# Nanobody replacements against ribosomal protein bL21

The starting design is a 113-residue nanobody that the modelling cannot place on its target with confidence. That target is bL21, a protein of the large ribosomal subunit of Rubrobacter xylanophilus. All structures and binding effects here are computed and would need experimental confirmation.

Target sequence: MYAVVKSGGKQYRVRQGDELLVERLAGEVGDRVELPVSLRAEEGVLDLEPRTARAEILEHLRGEKLKVYKYKPKKGYRRKKGHRQALTRIRVVEV

Starting nanobody: DVQLQASGGGSVQAGGSLRLSCVASQNIFDKYEPGWYRQVPGSQRERVALIKGEIIIYAGSVEGRFTISRDNAKNSIYLQMNNLKPEDSAVYYCRALGSDEYWGQGTQVTVSS

Co-folded model of the target and the binder:
């Protein structure tokens, strides 16, 4: 059985017990989150009722720092790059 | 200006249930992020539950026992509290967060052994 959950404008196919990285969520480690479910399937039977999946926040972290070539494409303007993506690791408790 | 009014607190025995209500003076819960917080004297106010977009977040200590809900037609949010424990005793506050931050006046919840 699996569900497709939405978080941060992305969708993830998950099963109970899966761990995954999503864009940073509010909350602290140990908090529970309810994520909207787009689709749930069990043994070839689709369930399209509005549902939520439950997950636990395991950690907040940052992705690997991207190396970004700093460049001034126009005079007088500067953009900062090289920021690590803020992420949250979650474990799916129930789908 | 927006006003939030929290109600539904009271005294119950452990294992009991209460439902808190928070009514806004205008439609704000479709644009502002609703939440419930609680505070015991001498401690910082702690997050209990919040709705952010389509995601709901609960403190781990209340997971499975508390449910936040929203009824935009009534300009209201709710906190259903089941299987209450003495450590849930606190003043509960509702909040709406957006371009501004609005807090309700608290409602006292007291859970006895």
């Amino acid at each position: 059985m699996y569900a497709v959950v939405k978080s941060g404008g992305k969708q993830y196919r998950v099963r109970q017990g899966d761990e995954l990285l999503v864009e940073r969520l509010a909350g602290e480690v140990g908090d529970r989150v309810e994520l909207p479910v787009s689709l749930r399937a069990e043994e070839g039977v689709l369930d399209l009722e509005p549902r939520t999946a439950r997950a636990e926040i395991l950690e907040h972290l940052r992705g690997e720092k991207l190396k970004v070539y700093k460049y001034k494409p126009k005079k007088g303007y500067r953009r900062k790059k090289g920021h690590r993506q803020a992420l949250t690791r979650i474990r799916v408790v129930e789908v | 200006d927006v006003q939030l009014q929290a109600s539904g607190g009271g005294s119950v025995q452990a294992g009991g249930s209460l439902r808190l209500s928070c009514v806004a003076s205008q439609n704000i819960f479709d644009k502002y992020e609703p939440g419930w917080y609680r505070q015991v004297p001498g401690s910082q106010r702690e997050r209990v539950a919040l709705i952010k977009g389509e995601i709901i977040i609960y403190a781990g200590s209340v997971e499975g026992r508390f449910t936040i809900s929203r009824d935009n037609a009534k300009n209201s949010i709710y906190l259903q509290m089941n299987n209450l424990k003495p450590e849930d005793s606190a003043v509960y506050y509702c909040r709406a967060l957006g371009s501004d931050e609005y807090w309700g006046q608290g409602t006292q919840v007291t859970v006895s052994s």

Residues are numbered sequentially along each chain, without an antibody numbering scheme. Each round alters the current lead, initially the starting design, and is compared with it.

## Round 1: I57F and Y58R

The CDR2 replacements I57F and Y58R are predicted to impair binding. They put an aromatic ring at 57 and a positive charge at 58, but neither design docks reliably, so contacts offer no explanation.

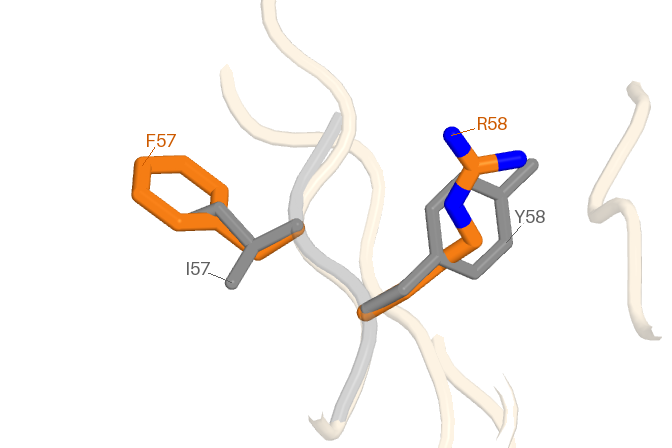
I57F and Y58R, with the old binder laid onto the new pose and no target residue near enough to draw; close-ups show old side chains gray, new ones orange and target residues blue. Each close-up shows one of several predicted models, with close polar atoms joined by dashes; the text follows the consensus of the predictions, so the two can differ.

## Round 2: I56T

With I56T, the modelled interaction gets weaker. Threonine keeps isoleucine's branching while making this CDR2 position smaller and more polar, and the pose remains uncertain.

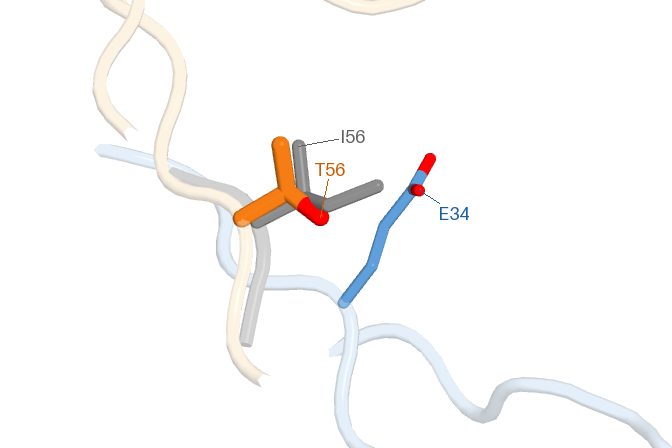
I56T with target E34.

## Round 3: I57D and A59G

Together, I57D and A59G are expected to reduce affinity. One trades a hydrophobic side chain for an acid and the other makes the CDR2 backbone more flexible. No dependable placement emerges.

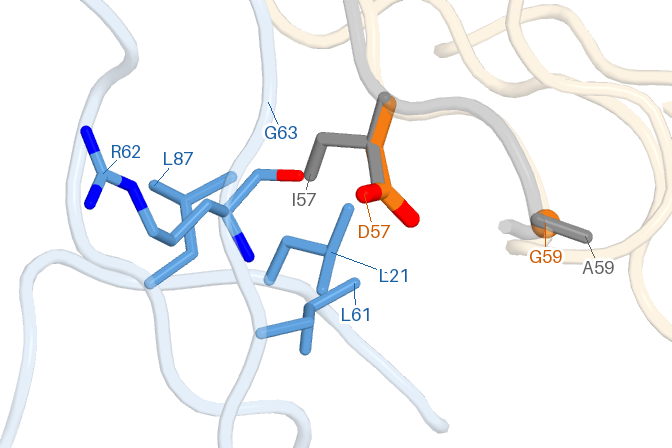
I57D and A59G, the old binder laid onto the new pose, with target L21, L61, R62, G63 and L87.

## Round 4: I57F and Y58V

The variant carrying I57F and Y58V is inferior by the score, and its position is unresolved. Phenylalanine at 57 has now fared poorly beside both a charged and a hydrophobic neighbour, though it has not been tested alone.

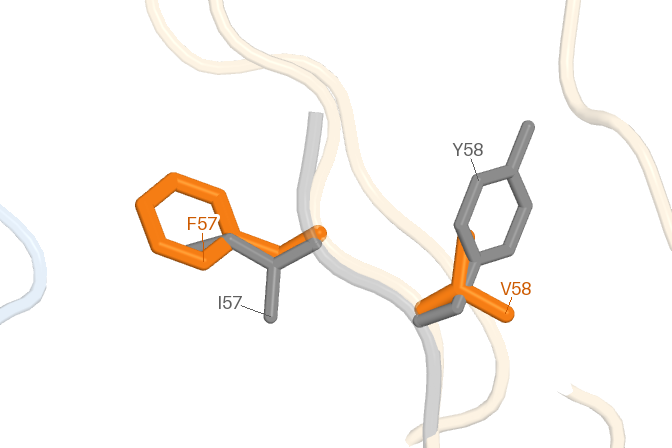
I57F and Y58V, the old binder laid onto the new pose, with no target residue in range.

## Round 5: K52T

K52T is predicted to make the nanobody bind more weakly. It removes a long, positive side chain from CDR2, but without a trustworthy pose the loss cannot be tied to a target partner.

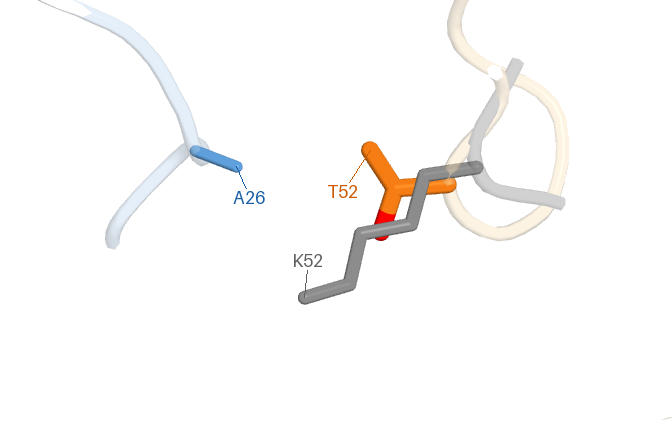
K52T with target A26.

## Round 6: Y58T and A59L

Combining Y58T and A59L weakens the modelled interaction. Position 58 loses its ring, 59 gains hydrophobic bulk, and the nanobody still finds no definite site.

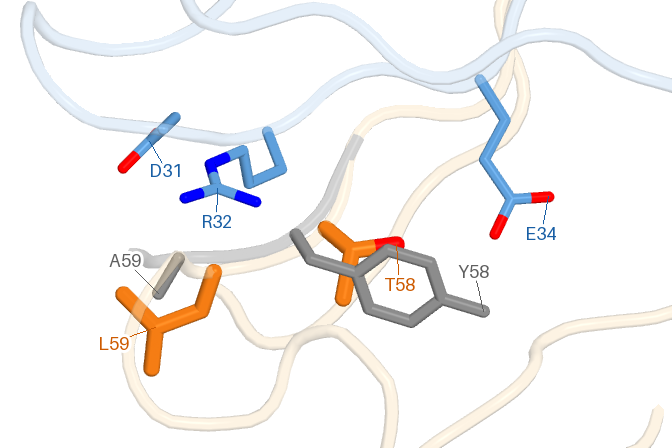
Y58T and A59L with target D31, R32 and E34.

## Round 7: E54D, I57R and Y58S

E54D, I57R and Y58S are jointly predicted to impair binding. CDR2 receives a shorter acid, a new positive charge and a small hydroxyl side chain. The docking is too uncertain to show which matters.

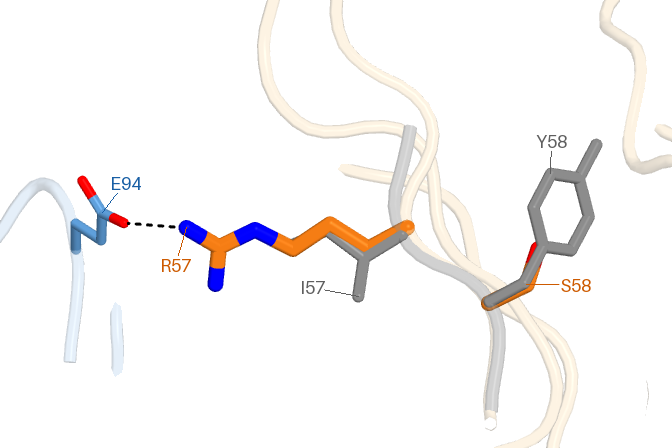
I57R and Y58S, the old binder laid onto the new pose, with target E94.

## Round 8: K31R

K31R leaves predicted binding essentially unchanged. This conservative CDR1 replacement preserves the positive charge and does not settle the pose, so the starting design remains the current lead.

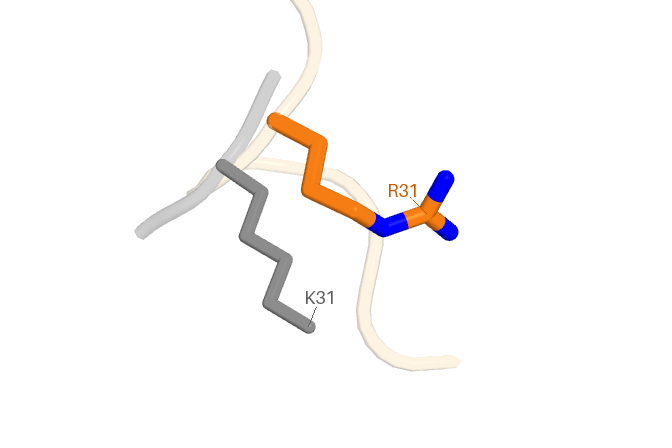
K31R, with no target residue close enough to draw.

## Round 9: Y58D and L97K

The pair Y58D and L97K is expected to enhance affinity, and the variant becomes the current lead. A credible pose now appears, in which binder D58 forms a backbone-to-backbone hydrogen bond with target R32. Binder I56 bonds likewise with target E34, suggesting that CDR2 pairs with a target strand much as in a β-sheet.

The backbone bond does not require aspartate, whose charge lies unfavourably near target E34. Binder K97, in CDR3, makes no persistent target contact. Either replacement could be responsible for the gain.

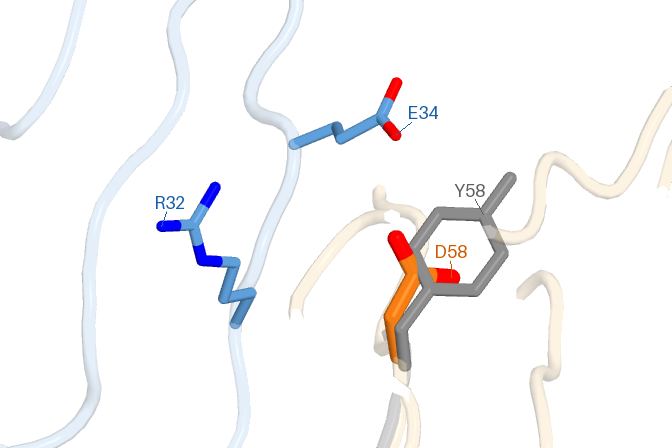
Y58D with target R32 and E34.

## Round 10: I56K, A59I and D100S

With I56K, A59I and D100S, the nanobody is predicted to bind far more weakly. In the current lead, binder I56 both hydrogen-bonds to and rests against target E34, binder A59 grazes target D31, and D100 in CDR3 has no regular partner. The variant loses its defined pose, and the cost cannot be assigned to any one replacement.

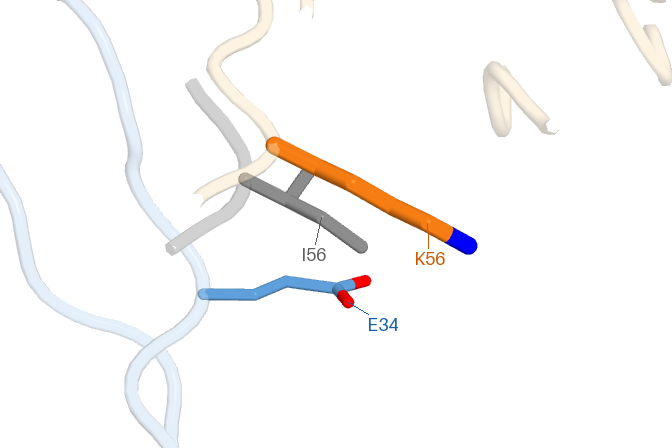
I56K with target E34.

## Round 11: P34A, D58Y and A59I

P34A, D58Y and A59I make the modelled interaction much stronger, and all are carried into the current lead. The restored Y58 keeps the backbone bond to target R32 and lies against target E34, plausibly exchanging charge repulsion for useful packing. Binder I59 only brushes target D31, as alanine did. Position 34 in CDR1 has no lasting contact before or after, so any effect of removing its proline is probably indirect.

The framework also engages: binder R47 meets target G27 and E28, and binder E63 meets target R32. Meanwhile, binder I56 stops packing against target E34, and binder G60 loses a backbone hydrogen bond to target D31. The gain belongs to the replacements as a group.

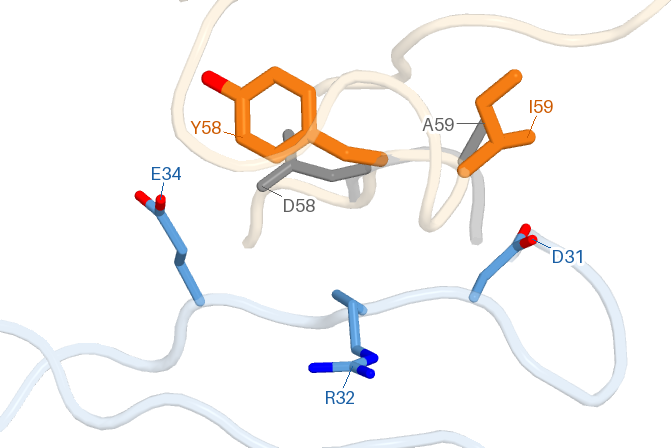
D58Y and A59I with target D31, R32 and E34.

## Round 12: I59A and S99Y

I59A with S99Y is expected to reduce affinity. Binder position 59 skims target D31 with either side chain, and position 99 in CDR3 has no stable contact as serine or tyrosine. The contacts do not explain the decline, and the current lead keeps I59 and S99.

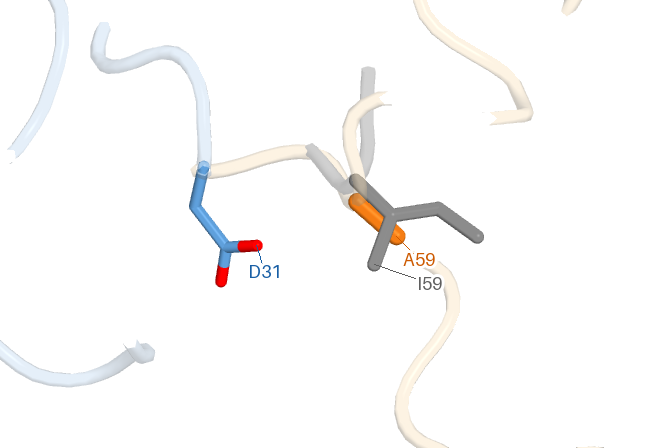
I59A with target D31.

## Round 13: I55D, I57L and I59W

I55D, I57L and I59W are predicted to impair binding severely. In the current lead, binder I55 nestles against target S7, L25 and L35, and binder I57 against target A26, D31 and V33. The variant no longer docks reliably. Placing aspartate against leucines is a likely cause, although the altered branching at 57, or a bulky tryptophan at 59 beside target D31, may contribute.

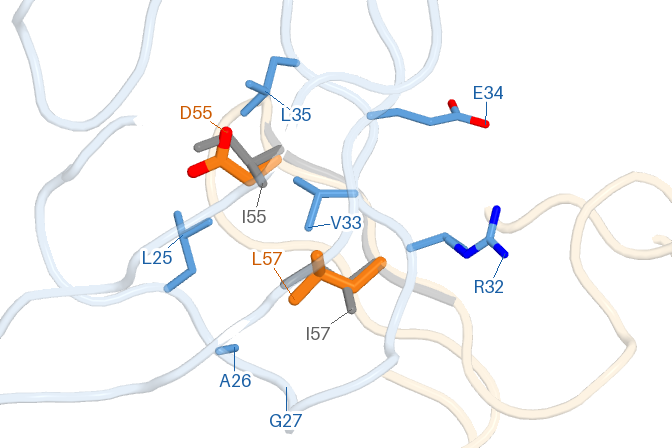
I57L and I55D, the variant laid onto the earlier design's pose, with target L25, A26, G27, R32, V33, E34 and L35.

## Round 14: I56K

On its own, I56K is predicted to make the nanobody bind more tightly, and it joins the current lead. The backbone hydrogen bond to target E34 is the same before and after. Lysine may complement that glutamate's charge, but no salt bridge appears, so this is only an inference.

Both I56K and A59I from round 10 are thus tolerated here. That casts suspicion on D100S, though the earlier design also differed at binder positions 34 and 58.

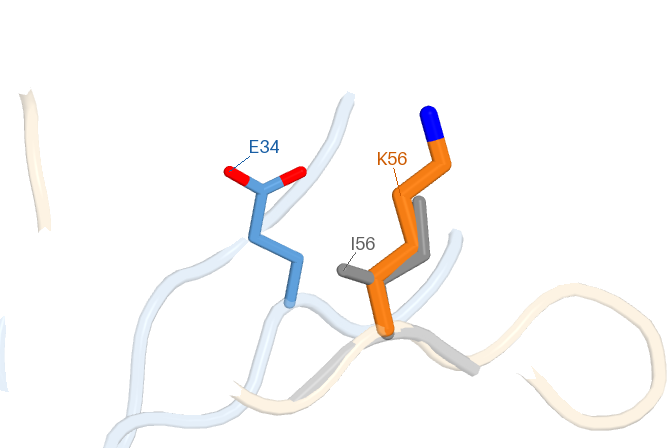
I56K with target E34.

## Round 15: I55H, I57Y and Y58R

The modelled interaction gets far weaker with I55H, I57Y and Y58R. Rings bearing polar groups replace the isoleucines that fit against target L25, L35, A26 and V33, while arginine replaces the tyrosine resting on target E34. The pose becomes uncertain. Poor fit at the hydrophobic patch is plausible, and a charge complementary to E34 does not rescue the combination.

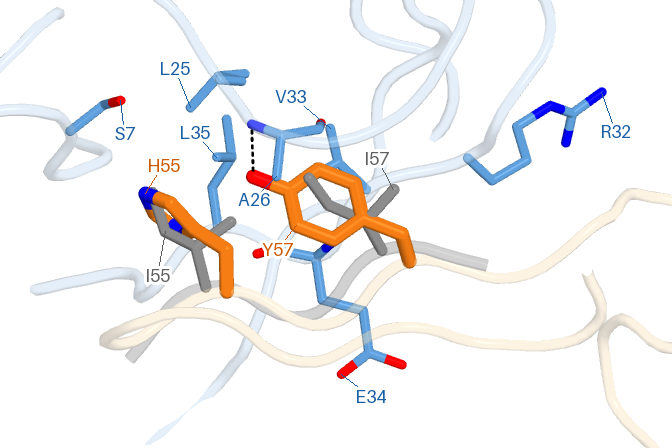
I57Y and I55H with target S7, L25, A26, R32, V33, E34 and L35.

## Round 16: I57K

I57K is expected to reduce affinity sharply. Binder I57 sits against target A26, D31 and V33, whereas the lysine variant has no reliable placement. Despite the nearby aspartate, this site appears to need compact hydrophobic packing. Every earlier variant that replaced I57 also fell behind, which fits that reading, though only this round isolates the position.

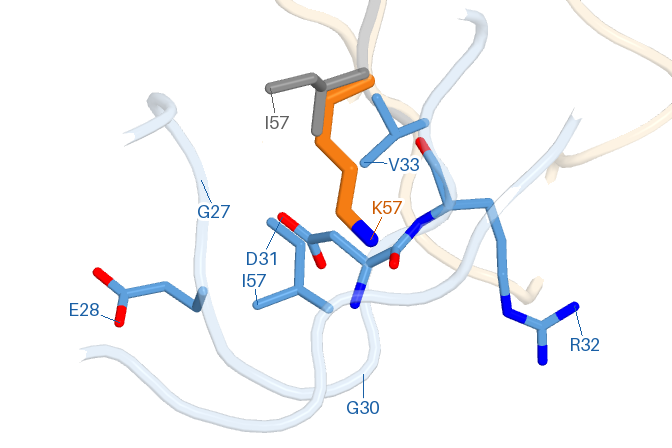
I57K, the variant laid onto the earlier design's pose, with the target's G27, E28, G30, D31, R32, V33 and I57.

## The final design

The best design comes from round 14 and differs from the start by P34A, I56K, A59I and L97K. It has a confidently modelled interface and is predicted to bind far more tightly than the starting nanobody.

Final nanobody: DVQLQASGGGSVQAGGSLRLSCVASQNIFDKYEAGWYRQVPGSQRERVALIKGEIKIYIGSVEGRFTISRDNAKNSIYLQMNNLKPEDSAVYYCRAKGSDEYWGQGTQVTVSS

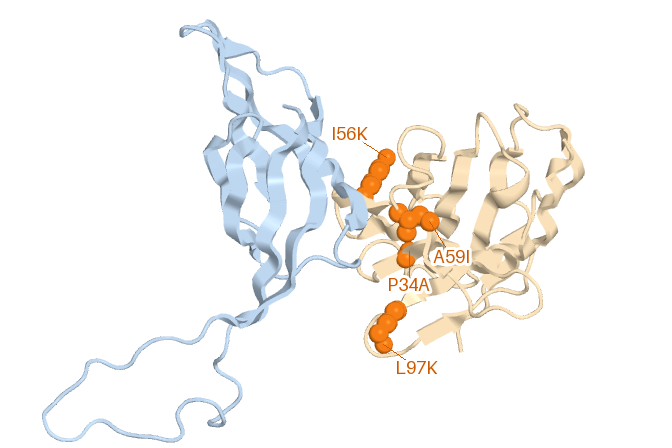
The whole final complex, target pale blue and binder pale orange, with side chains that differ from the start as orange spheres.

## What this target wants from a binder

The predictions favour a CDR2 that runs along the target strand from D31 to P36, with binder positions 56 and 58 making backbone hydrogen bonds to target E34 and R32. Alternating with them, binder positions 55 and 57 appear to need hydrophobic side chains: isoleucine at 55 against target S7, L25 and L35, and at 57 against target A26, D31 and V33. Near target E34, lysine is preferred to isoleucine at 56, and tyrosine packs well at 58.

Charged residues surround this core in the model, though their individual contributions are untested. Binder E54 forms a salt bridge with target K6 and packs against target P36. In the framework, binder R47 pairs with target D31 and leans on target E28, while binder E63 pairs with target R32 and R54. Binder E33 and L50 cover target A26 in the adjoining loop.

The predictions argue most clearly against lysine at binder position 57. Evidence from combined replacements also discourages other charged or reshaped side chains at 55 and 57, and an acid at 58 beside target E34. Binder A34, I59 and K97 are worth retaining as parts of favourable combinations, although they make little or no direct contact.